Designing a minibinder against Psychroflexus cysteine dioxygenase

A tryptophan sits on a strand of cysteine dioxygenase from Psychroflexus, forming a nonpolar patch with a nearby tyrosine and leucine. Charged side chains lie farther across the same face, which was the site for a helical minibinder of 65 residues.

Target sequence: MKQITSLNQLLEELPKCEGNDYVQIAKNMDISPEDLSAYAHFSDQTYTRNCIMRTQNFELLLLCWNKGQKTSIHSHDGEECWVYLAEGKLREKRFKESADSIEKIDDTKMSQSRLSYMNDHMGYHSLENIADDKSMSLHLYVSPIDECKVYDEEEKMFKDKNLKYYSYEGKILDN

Starting binder sequence: NEILGLLIGAYFLIEENDRTKEERERLINIYLGPFLTEEEKEELKKMNKEELKEYLEKRIDEYLA

Structure prediction before any mutation:
């Protein structure tokens, strides 16, 4: 099994992946937060989605979280998602639809260097930065996603949401 | 494939260090229960964490083969 200990190594290996290769990549990641500095852009408004590399076959993002920032409960546009916590601490809640409601079925805390996996057959999840400071997580989508379904708490239903990048290949995008 | 995705999901869910055997069984039943026979459910209850991981890896490999 190939150990992946730097971002440069990860970026070298991901384009070579086919089929089940992404599982082996994900299981062998041990990437230092220092390697991510070129992509680490934080906002006081919300957590940020910073695209590191996007191909037809995969999308690698760095999500950057100030204290307390969180996602809505959401889907992954039918794609697989690997979450690697490079720095900090995240709380992951998992949900499934049950009749006319949404039911929490799992509630865990991810520590640094831990890995999580999600796909739409498993249902939905939310992530929250529960560290005392910033968190950073790498998100590998095994096909790019440009939209997802997000749970609207007021209307008690899922709505479509277009996903946007805060930065692309290290550069913050204009408004 | 729905079953393949659920097998992969279950495999990684059981890695959580703080989970009890009962919690692993609950999550397996939620995700895989609809696709398991009663005999299979009983067999899985007897498995420790490593045996369960081996079972799930075998099932994943069968789908990818």
């Amino acid at each position: 099994m190939k150990q992946i200990t730097s971002l440069n190594q990860l970026l070298e290996e991901l384009p070579k992946c086919e089929g089940n290769d992404y599982v082996q990549i994900a299981k062998n990641m041990d990437i230092s937060p220092e390697d991510l500095s070129a992509y680490a852009h934080f906002s006081d408004q919300t957590y940020t989605r910073n695209c590191i590399m996007r191909t037809q076959n995969f999308e690698l993002l760095l999500l950057c979280w100030n204290k307390g920032q969180k996602t809505s409960i959401h889907s992954h546009d039918g794609e697989e998602c690997w979450v690697y916590l490079a720095e900090g601490k995240l709380r992951e809640k998992r949900f499934k639809e049950s009749a006319d409601s949404i039911e929490k079925i799992d509630d865990t805390k991810m520590s640094q260097s831990r890995l999580s996996y999600m796909n739409d057959h498993m249902g939905y999840h939310s992530l929250e930065n529960i560290a005392d400071d910033k968190s950073m997580s790498l998100h590998l989508y095994v096909s790019p996603i440009d939209e997802c379904k997000v749970y609207d708490e007021e209307e008690k239903m899922f709505k479509d949401k277009n996903l946007k990048y805060y930065s692309y290949e290290g550069k913050i995008l204009d408004n | 494939n729905e079953i393949l995705g659920l097998l992969i999901g279950a495999y990684f869910l059981i890695e959580e260090n703080d989970r009890t055997k009962e919690e692993r069984e609950r999550l397996i039943n939620i995700y895989l229960g609809p696709f398991l026979t009663e005999e299979e459910k009983e067999e899985l209850k007897k498995m420790n964490k490593e045996e369960l991981k081996e079972y799930l890896e075998k099932r994943i490999d069968e789908y990818l083969a």

The binder's first helix lay across that patch, the target's Trp82, Leu115 and Tyr117. Its second helix met the strand carrying target Ile105 and Asp106, and its fourth reached target Asn20. Each trial mutated the running best and was compared with it. All structures and outcomes here came from computation, and none was measured in an experiment.

Trial 1 made E2D at the start of the first helix, where Glu2 rested against target His121. The result was about as good a predicted binder, and Glu2 stayed. The shorter aspartate kept the contact and added a hydrogen bond to His121, which may be worth little where water can compete for it.

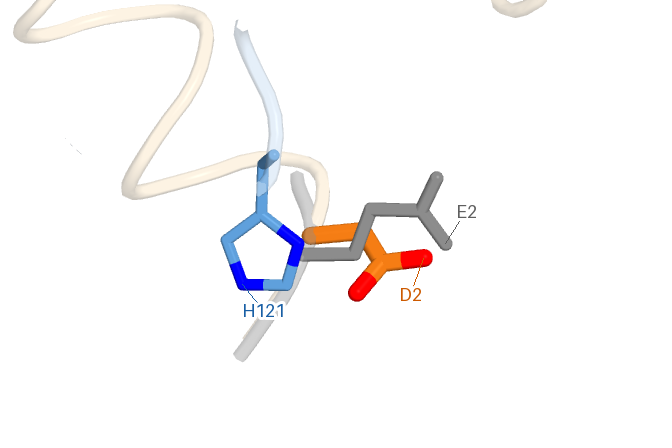
E2D beside target His121, with the old side chain in gray, the new one in orange and the target's residues in blue. Each close-up shows one of several predicted models, with close polar atoms joined by dashes; the discussion ignores those that don't recur across predictions.

Trial 2, Y31K, replaced a second-helix tyrosine that lay against target Ile105 and Met122. This made a much poorer predicted binder. Lys31 hydrogen-bonded to the Met122 backbone but gave up the packing, and binder Ile30 lost target Lys96. A slender, charged chain probably could not cover this nonpolar surface as a ring did.

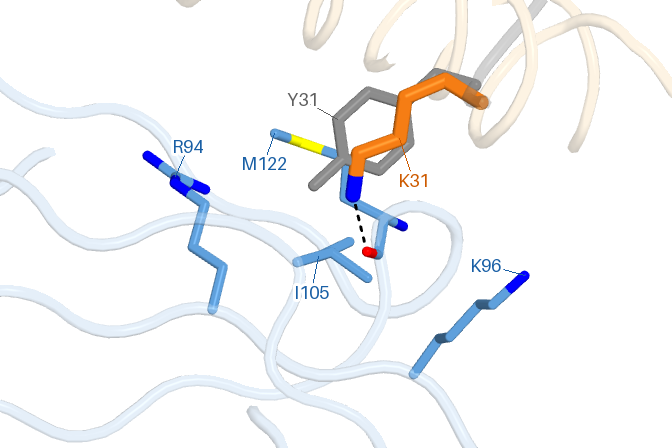
Y31K among target Arg94, Lys96, Ile105 and Met122.

Trial 3 made F12L in the first helix, where Phe12 touched target Val23, Lys27, Trp82, Leu115 and Tyr117. The mutant was a better predicted binder and became the running best. Leu12 kept only Trp82, Leu115 and Tyr117, and binder Leu13 lost target Met122. The contacts alone do not explain the gain, though leucine may fit the patch with less crowding.

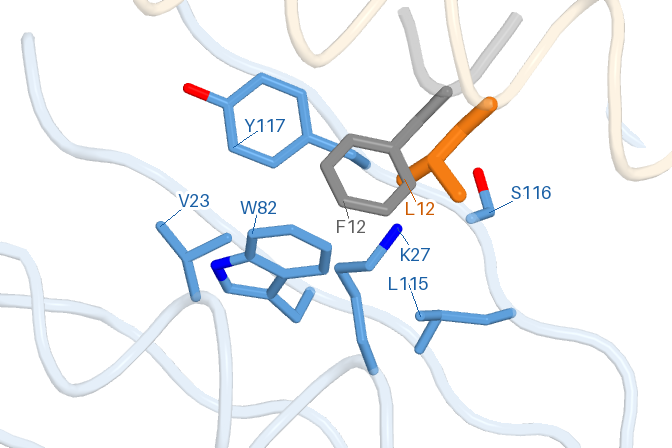
F12L with target Val23, Lys27, Trp82, Leu115 and Tyr117.

Trial 4, L4R/L64A, changed leucines near target Asn20: Leu4 grazed it from the first helix, and Leu64 leaned on it from the fourth. The pair gave a poorer predicted binder. Arg4 hydrogen-bonded to Asn20, Ala64 scarcely reached it, and binder Glu16 lost a salt bridge to target Arg114. The new bond may not have repaid those losses.

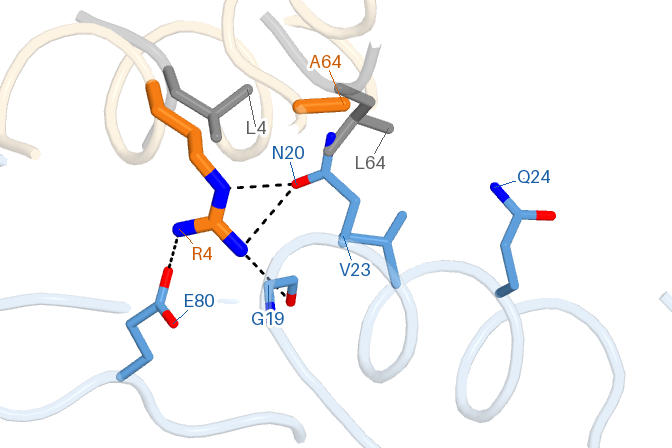
L4R/L64A near target Asn20, Val23, Gln24 and Glu80.

Trial 5 was Y11E/R19N. Tyr11 in the first helix had no consistent target contact, while Arg19 in the following loop formed a salt bridge with target Asp106. The design was a far poorer predicted binder. It could not be placed reliably on the target, so its contacts offer no explanation, although removing the bridging charge is a plausible cause.

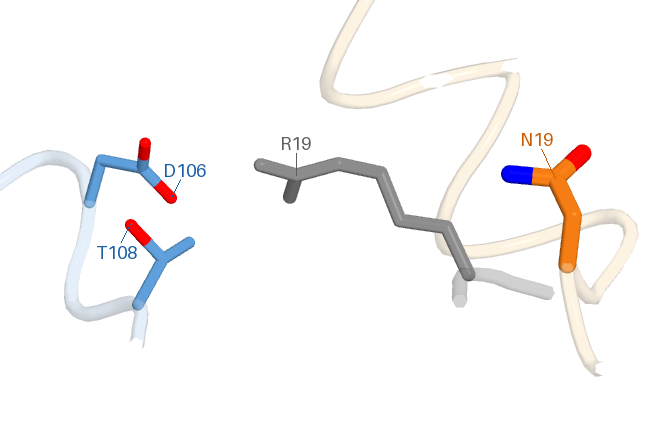
R19N with target Asp106 and Thr108.

Trial 6 made L6Q/G9F in the first helix, where Leu6 touched target His121 and Met122, and Gly9 just brushed Tyr117 and Met122. It was neither a better nor a poorer predicted binder and was set aside. Gln6 kept Met122 and hydrogen-bonded to target Asn119, while Phe9 met target Arg94 and Met122. These gains were perhaps offset as binder Ile8 and Leu12 lost target Tyr117, with Leu12 also leaving Trp82.

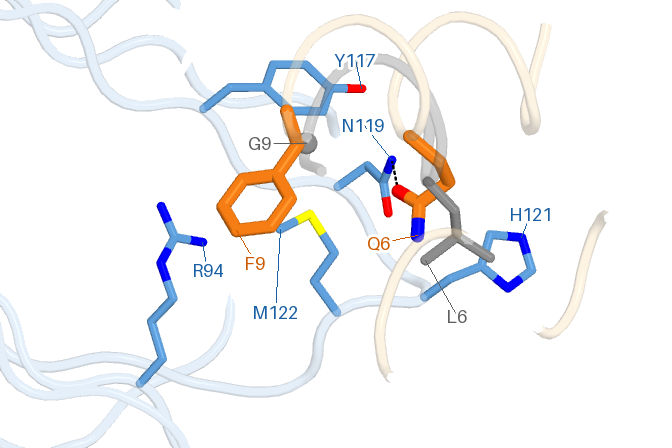
L6Q/G9F among target Arg94, Tyr117, Asn119, His121 and Met122.

Trial 7, L4V/I30A, shortened Leu4, at the fringe of target Asn20, and second-helix Ile30, which sat against target Lys96 and Ile105. A much poorer predicted binder resulted. Val4 made no lasting contact, Ala30 hardly reached Ile105, and binder Arg26 lost its hydrogen bond to the Ile105 backbone. A loosened second helix seems the likelier cause, but neither mutation was tested alone.

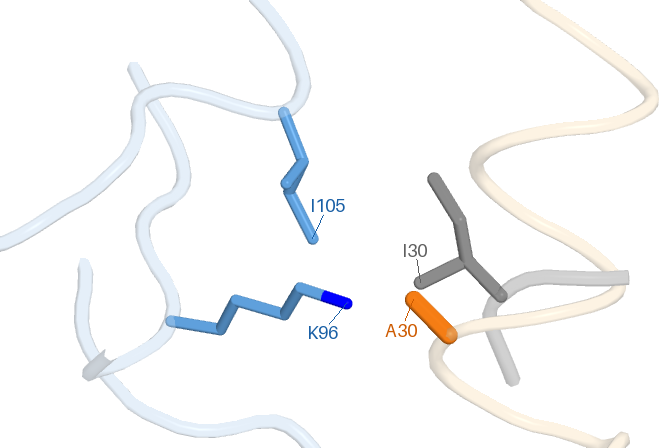
I30A beside target Lys96 and Ile105.

Trial 8 made I8R, replacing a first-helix isoleucine lying on target Trp82 and Tyr117. This was a poorer predicted binder. Arg8 kept Tyr117, hydrogen-bonded to target Asn20 and formed a salt bridge with Glu80, but left Trp82. Binder Arg19 also came near the like charge of target Arg94. Covering the tryptophan may have mattered more than the added polar bonds.

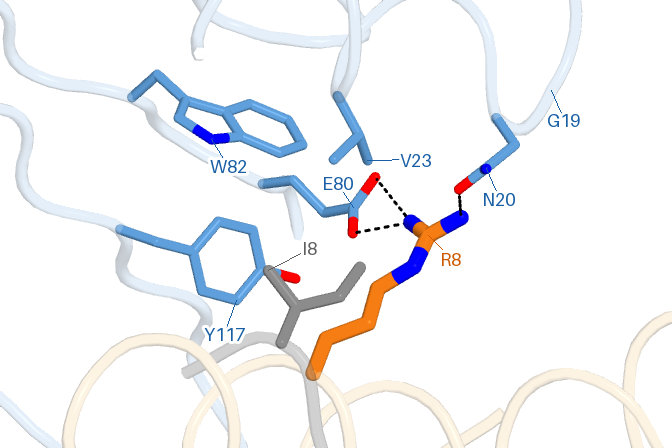
I8R with target Asn20, Glu80, Trp82 and Tyr117.

Trial 9, Y11P/R19E, changed Tyr11, which had no regular partner, and reversed the charge of Arg19, which paired with target Asp106. The outcome was a poorer predicted binder. It adopted a different pose, with Glu19 against target Leu115 and Pro11 still unengaged. Proline may have distorted the helix, or Asp106 may have repelled the glutamate.

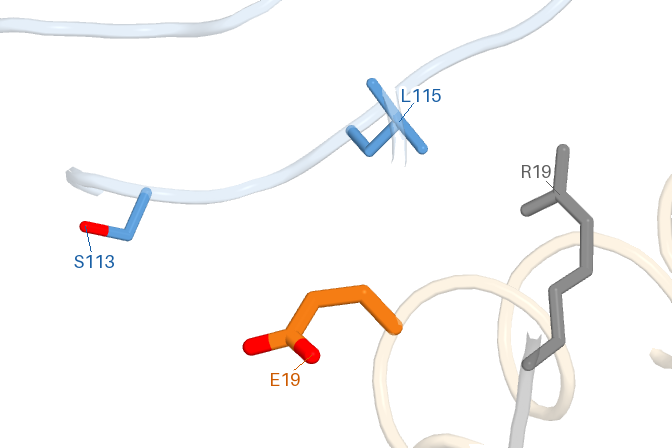
R19E near target Ser113 and Leu115, with the old binder laid onto the new pose.

Trial 10, R19L/I30M, replaced the arginine bridging to target Asp106 and the isoleucine touching target Lys96 and Ile105. Together they made a far poorer predicted binder. Leu19 found no stable partner, Met30 lay on Ile105 and Asp106, and the pose shifted. Binder Ile8 left target Trp82 and binder Glu16 lost its bridge to Arg114, suggesting that the disturbance spread to the first helix.

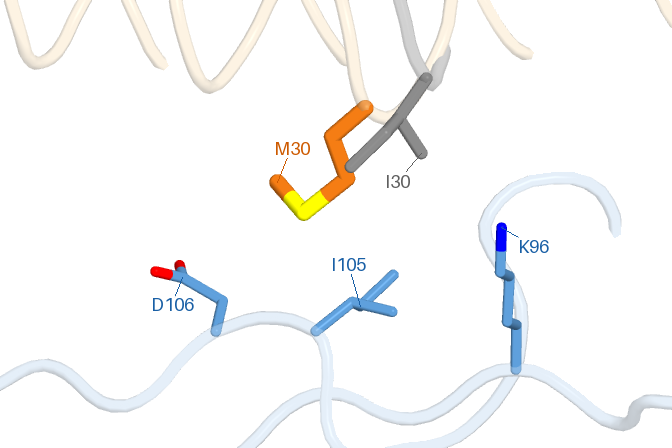
I30M with target Lys96, Ile105 and Asp106.

Trial 11 was E15R/Y31W. First-helix Glu15 had no persistent contact, while Tyr31 covered target Ile105 and Met122. As a predicted binder the design was essentially unchanged, and it was not kept. Arg15 only skimmed target Lys27 and Leu115. Trp31 preserved the tyrosine's packing and hydrogen-bonded to the Met122 backbone, though binder Leu6 lost Met122. Another aromatic ring therefore seemed acceptable here.

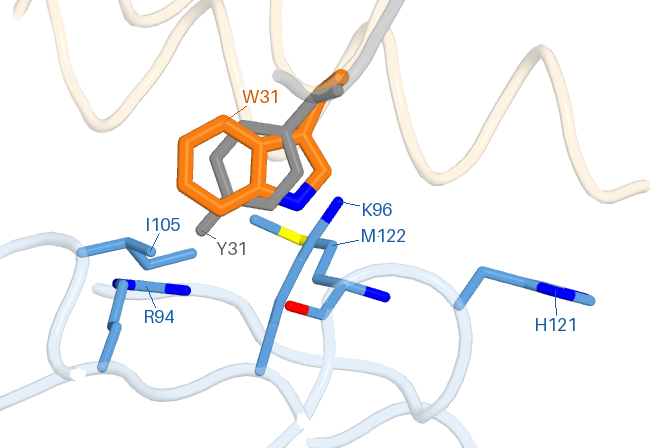
Y31W among target Arg94, Lys96, Ile105, His121 and Met122.

Trial 12, L6V/Y31W, paired the same tyrosine replacement with a shortening of Leu6, which touched target His121 and Met122. This combination was a poorer predicted binder. Trp31 additionally reached target Arg94 and His121, but Val6 held only His121, and binder Leu12 lost target Trp82. Comparison with trial 11 casts suspicion on valine, which is shorter and less suited to helices, although position 15 also differed.

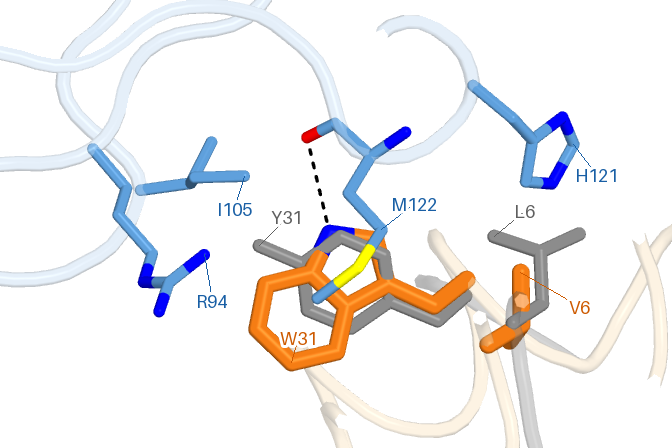
L6V/Y31W with target Arg94, Ile105, His121 and Met122.

Trial 13 made N17R/Y63A. Asn17, in the loop after the first helix, touched target Thr108, and fourth-helix Tyr63 grazed target Asn20. The design was a better predicted binder, and both mutations joined F12L in the running best. Arg17 kept Thr108, reached target Met110, hydrogen-bonded to Ser116 and formed a salt bridge with Glu92, despite the nearby positive charge of Arg94. Binder Arg26 gained a bridge to target Asp106, while Ala63 had no regular contact. The arginine's reach is the likely explanation, though its effect was not isolated.

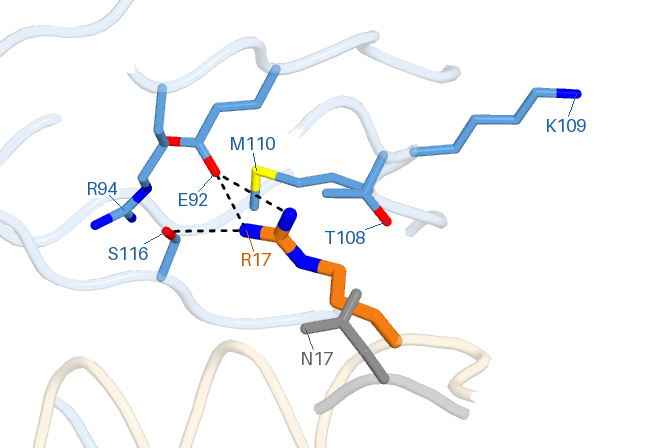
N17R among target Glu92, Arg94, Thr108, Met110 and Ser116.

Trial 14, E16P/R17N, reverted that arginine and replaced Glu16 at the end of the first helix. Glu16 lay along target Arg114 and Leu115, with a salt bridge to the former and a hydrogen bond to the latter's backbone. The result was a much poorer predicted binder. Neither new residue held on to the target, and binder Leu12 lost target Leu115 and Ser116. Removing neighboring charge pairs probably released this stretch, and proline may also have bent it.

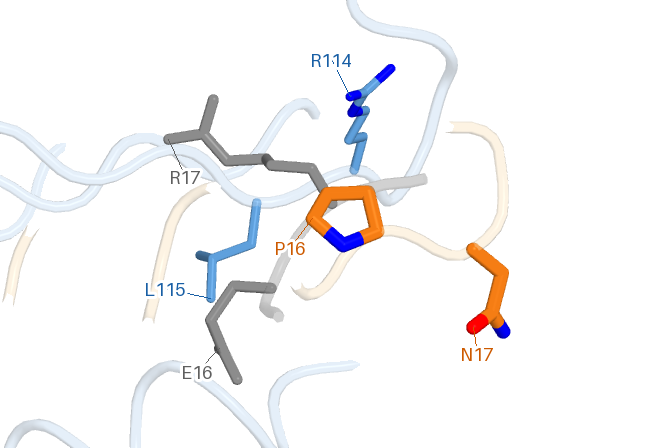
E16P/R17N near target Arg114 and Leu115, with the old binder laid onto the new pose.

Trial 15 made G9I, where the glycine lightly touched target Tyr117 and Met122. This mutation alone gave a far poorer predicted binder. Ile9 made no sustained contact, the pose shifted, and binder Glu2 and Leu6 lost target His121. Since phenylalanine was tolerated here alongside L6Q, size alone is an unlikely reason. Isoleucine's branching close to the backbone may have been harder to accommodate.

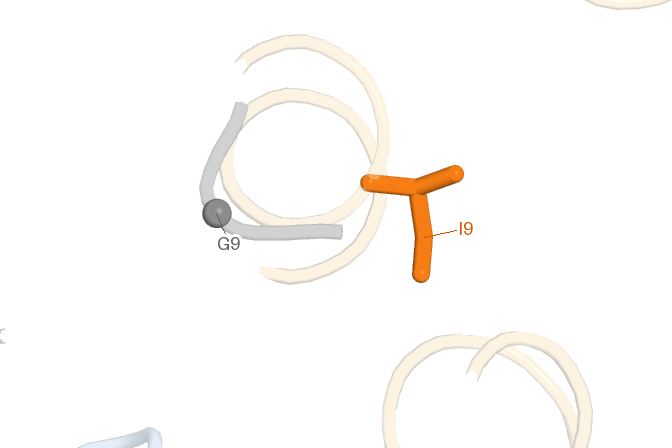
G9I with the old binder laid onto the new pose and no target residue close enough to draw.

Trial 16, L4M/I8W, changed Leu4, just within reach of target Asn20, and Ile8, which now touched target Val23, Trp82 and Tyr117. It produced a poorer predicted binder. Met4 settled against Asn20 and Val23, while Trp8 met Val23 and target Lys27 but left Trp82 and Tyr117. Binder Glu16 also lost target Arg114. The large ring may not have fitted the isoleucine's space.

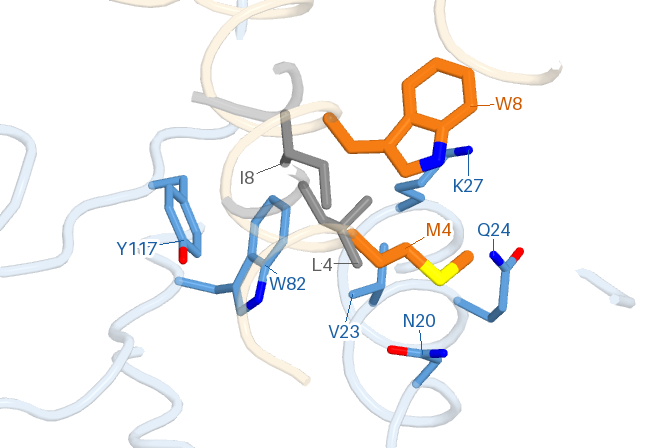
L4M/I8W with target Asn20, Val23, Lys27, Trp82 and Tyr117.

Trial 17, I8L/L64H, exchanged the same isoleucine for its isomer and replaced Leu64, which rested on target Asn20 and Val23. The design was a much poorer predicted binder. Leu8 retained only target Tyr117, His64 had no firm contact, and the bridge from binder Glu16 to target Arg114 broke. Both mutations gave up nonpolar packing, so either could have been responsible.

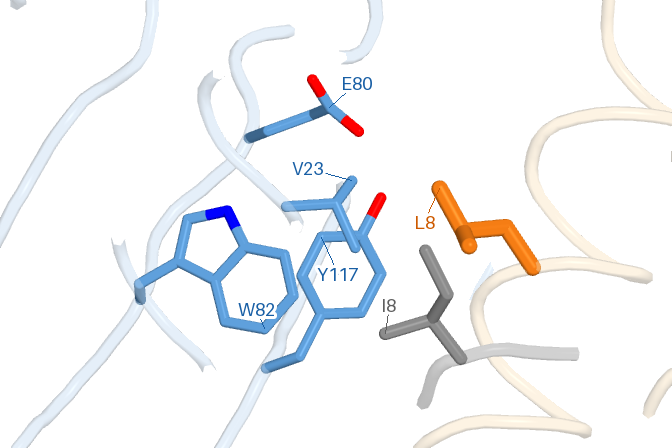
I8L among target Val23, Glu80, Trp82 and Tyr117.

Trial 18 made E16Q, neutralizing the glutamate that engaged target Arg114 and Leu115 while nearly preserving its shape. A far poorer predicted binder emerged. Gln16 still hydrogen-bonded to the Leu115 backbone, and its own backbone bonded to target Ser113, but the Arg114 salt bridge was gone. So was the bridge from binder Arg17 to target Glu92. The negative charge probably helped position this whole segment.

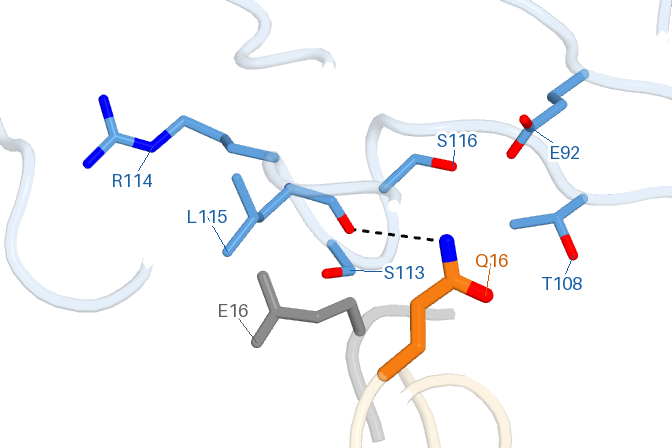
E16Q with target Glu92, Ser113, Arg114 and Leu115.

The overall best was the design from trial 13, carrying F12L/N17R/Y63A. It was a far better predicted binder than the start, and its interface was modelled with confidence.

Final binder sequence: NEILGLLIGAYLLIEERDRTKEERERLINIYLGPFLTEEEKEELKKMNKEELKEYLEKRIDEALA

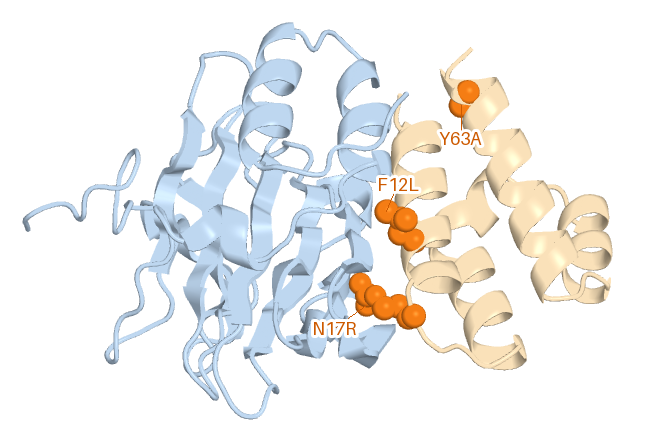
The final complex, with the target in pale blue, the binder in pale orange and the side chains changed by F12L/N17R/Y63A as orange spheres.

Against this target, the predictions favor medium-sized aliphatic side chains over Trp82, Leu115 and Tyr117, supplied by the binder's Ile8 and Leu12. Beside that patch they favor matched charges: binder Glu16 with target Arg114, binder Arg17 with target Glu92, and binder Arg19 and Arg26 with target Asp106. The evidence is cleanest for Glu16. They also favor an aromatic ring at binder position 31 over target Ile105 and Met122. Paired mutations suggest, less firmly, keeping the binder's nonpolar Leu6, Ile30 and Leu64.

The changes to avoid in the binder are neutralizing position 16, putting a positive charge at 8 or 31, and placing isoleucine at 9. Designs that replaced Arg19 or put proline in the first helix also fared poorly, always alongside another mutation. Added hydrogen bonds did not make a better predicted binder when they came at the cost of nonpolar packing or an existing salt bridge.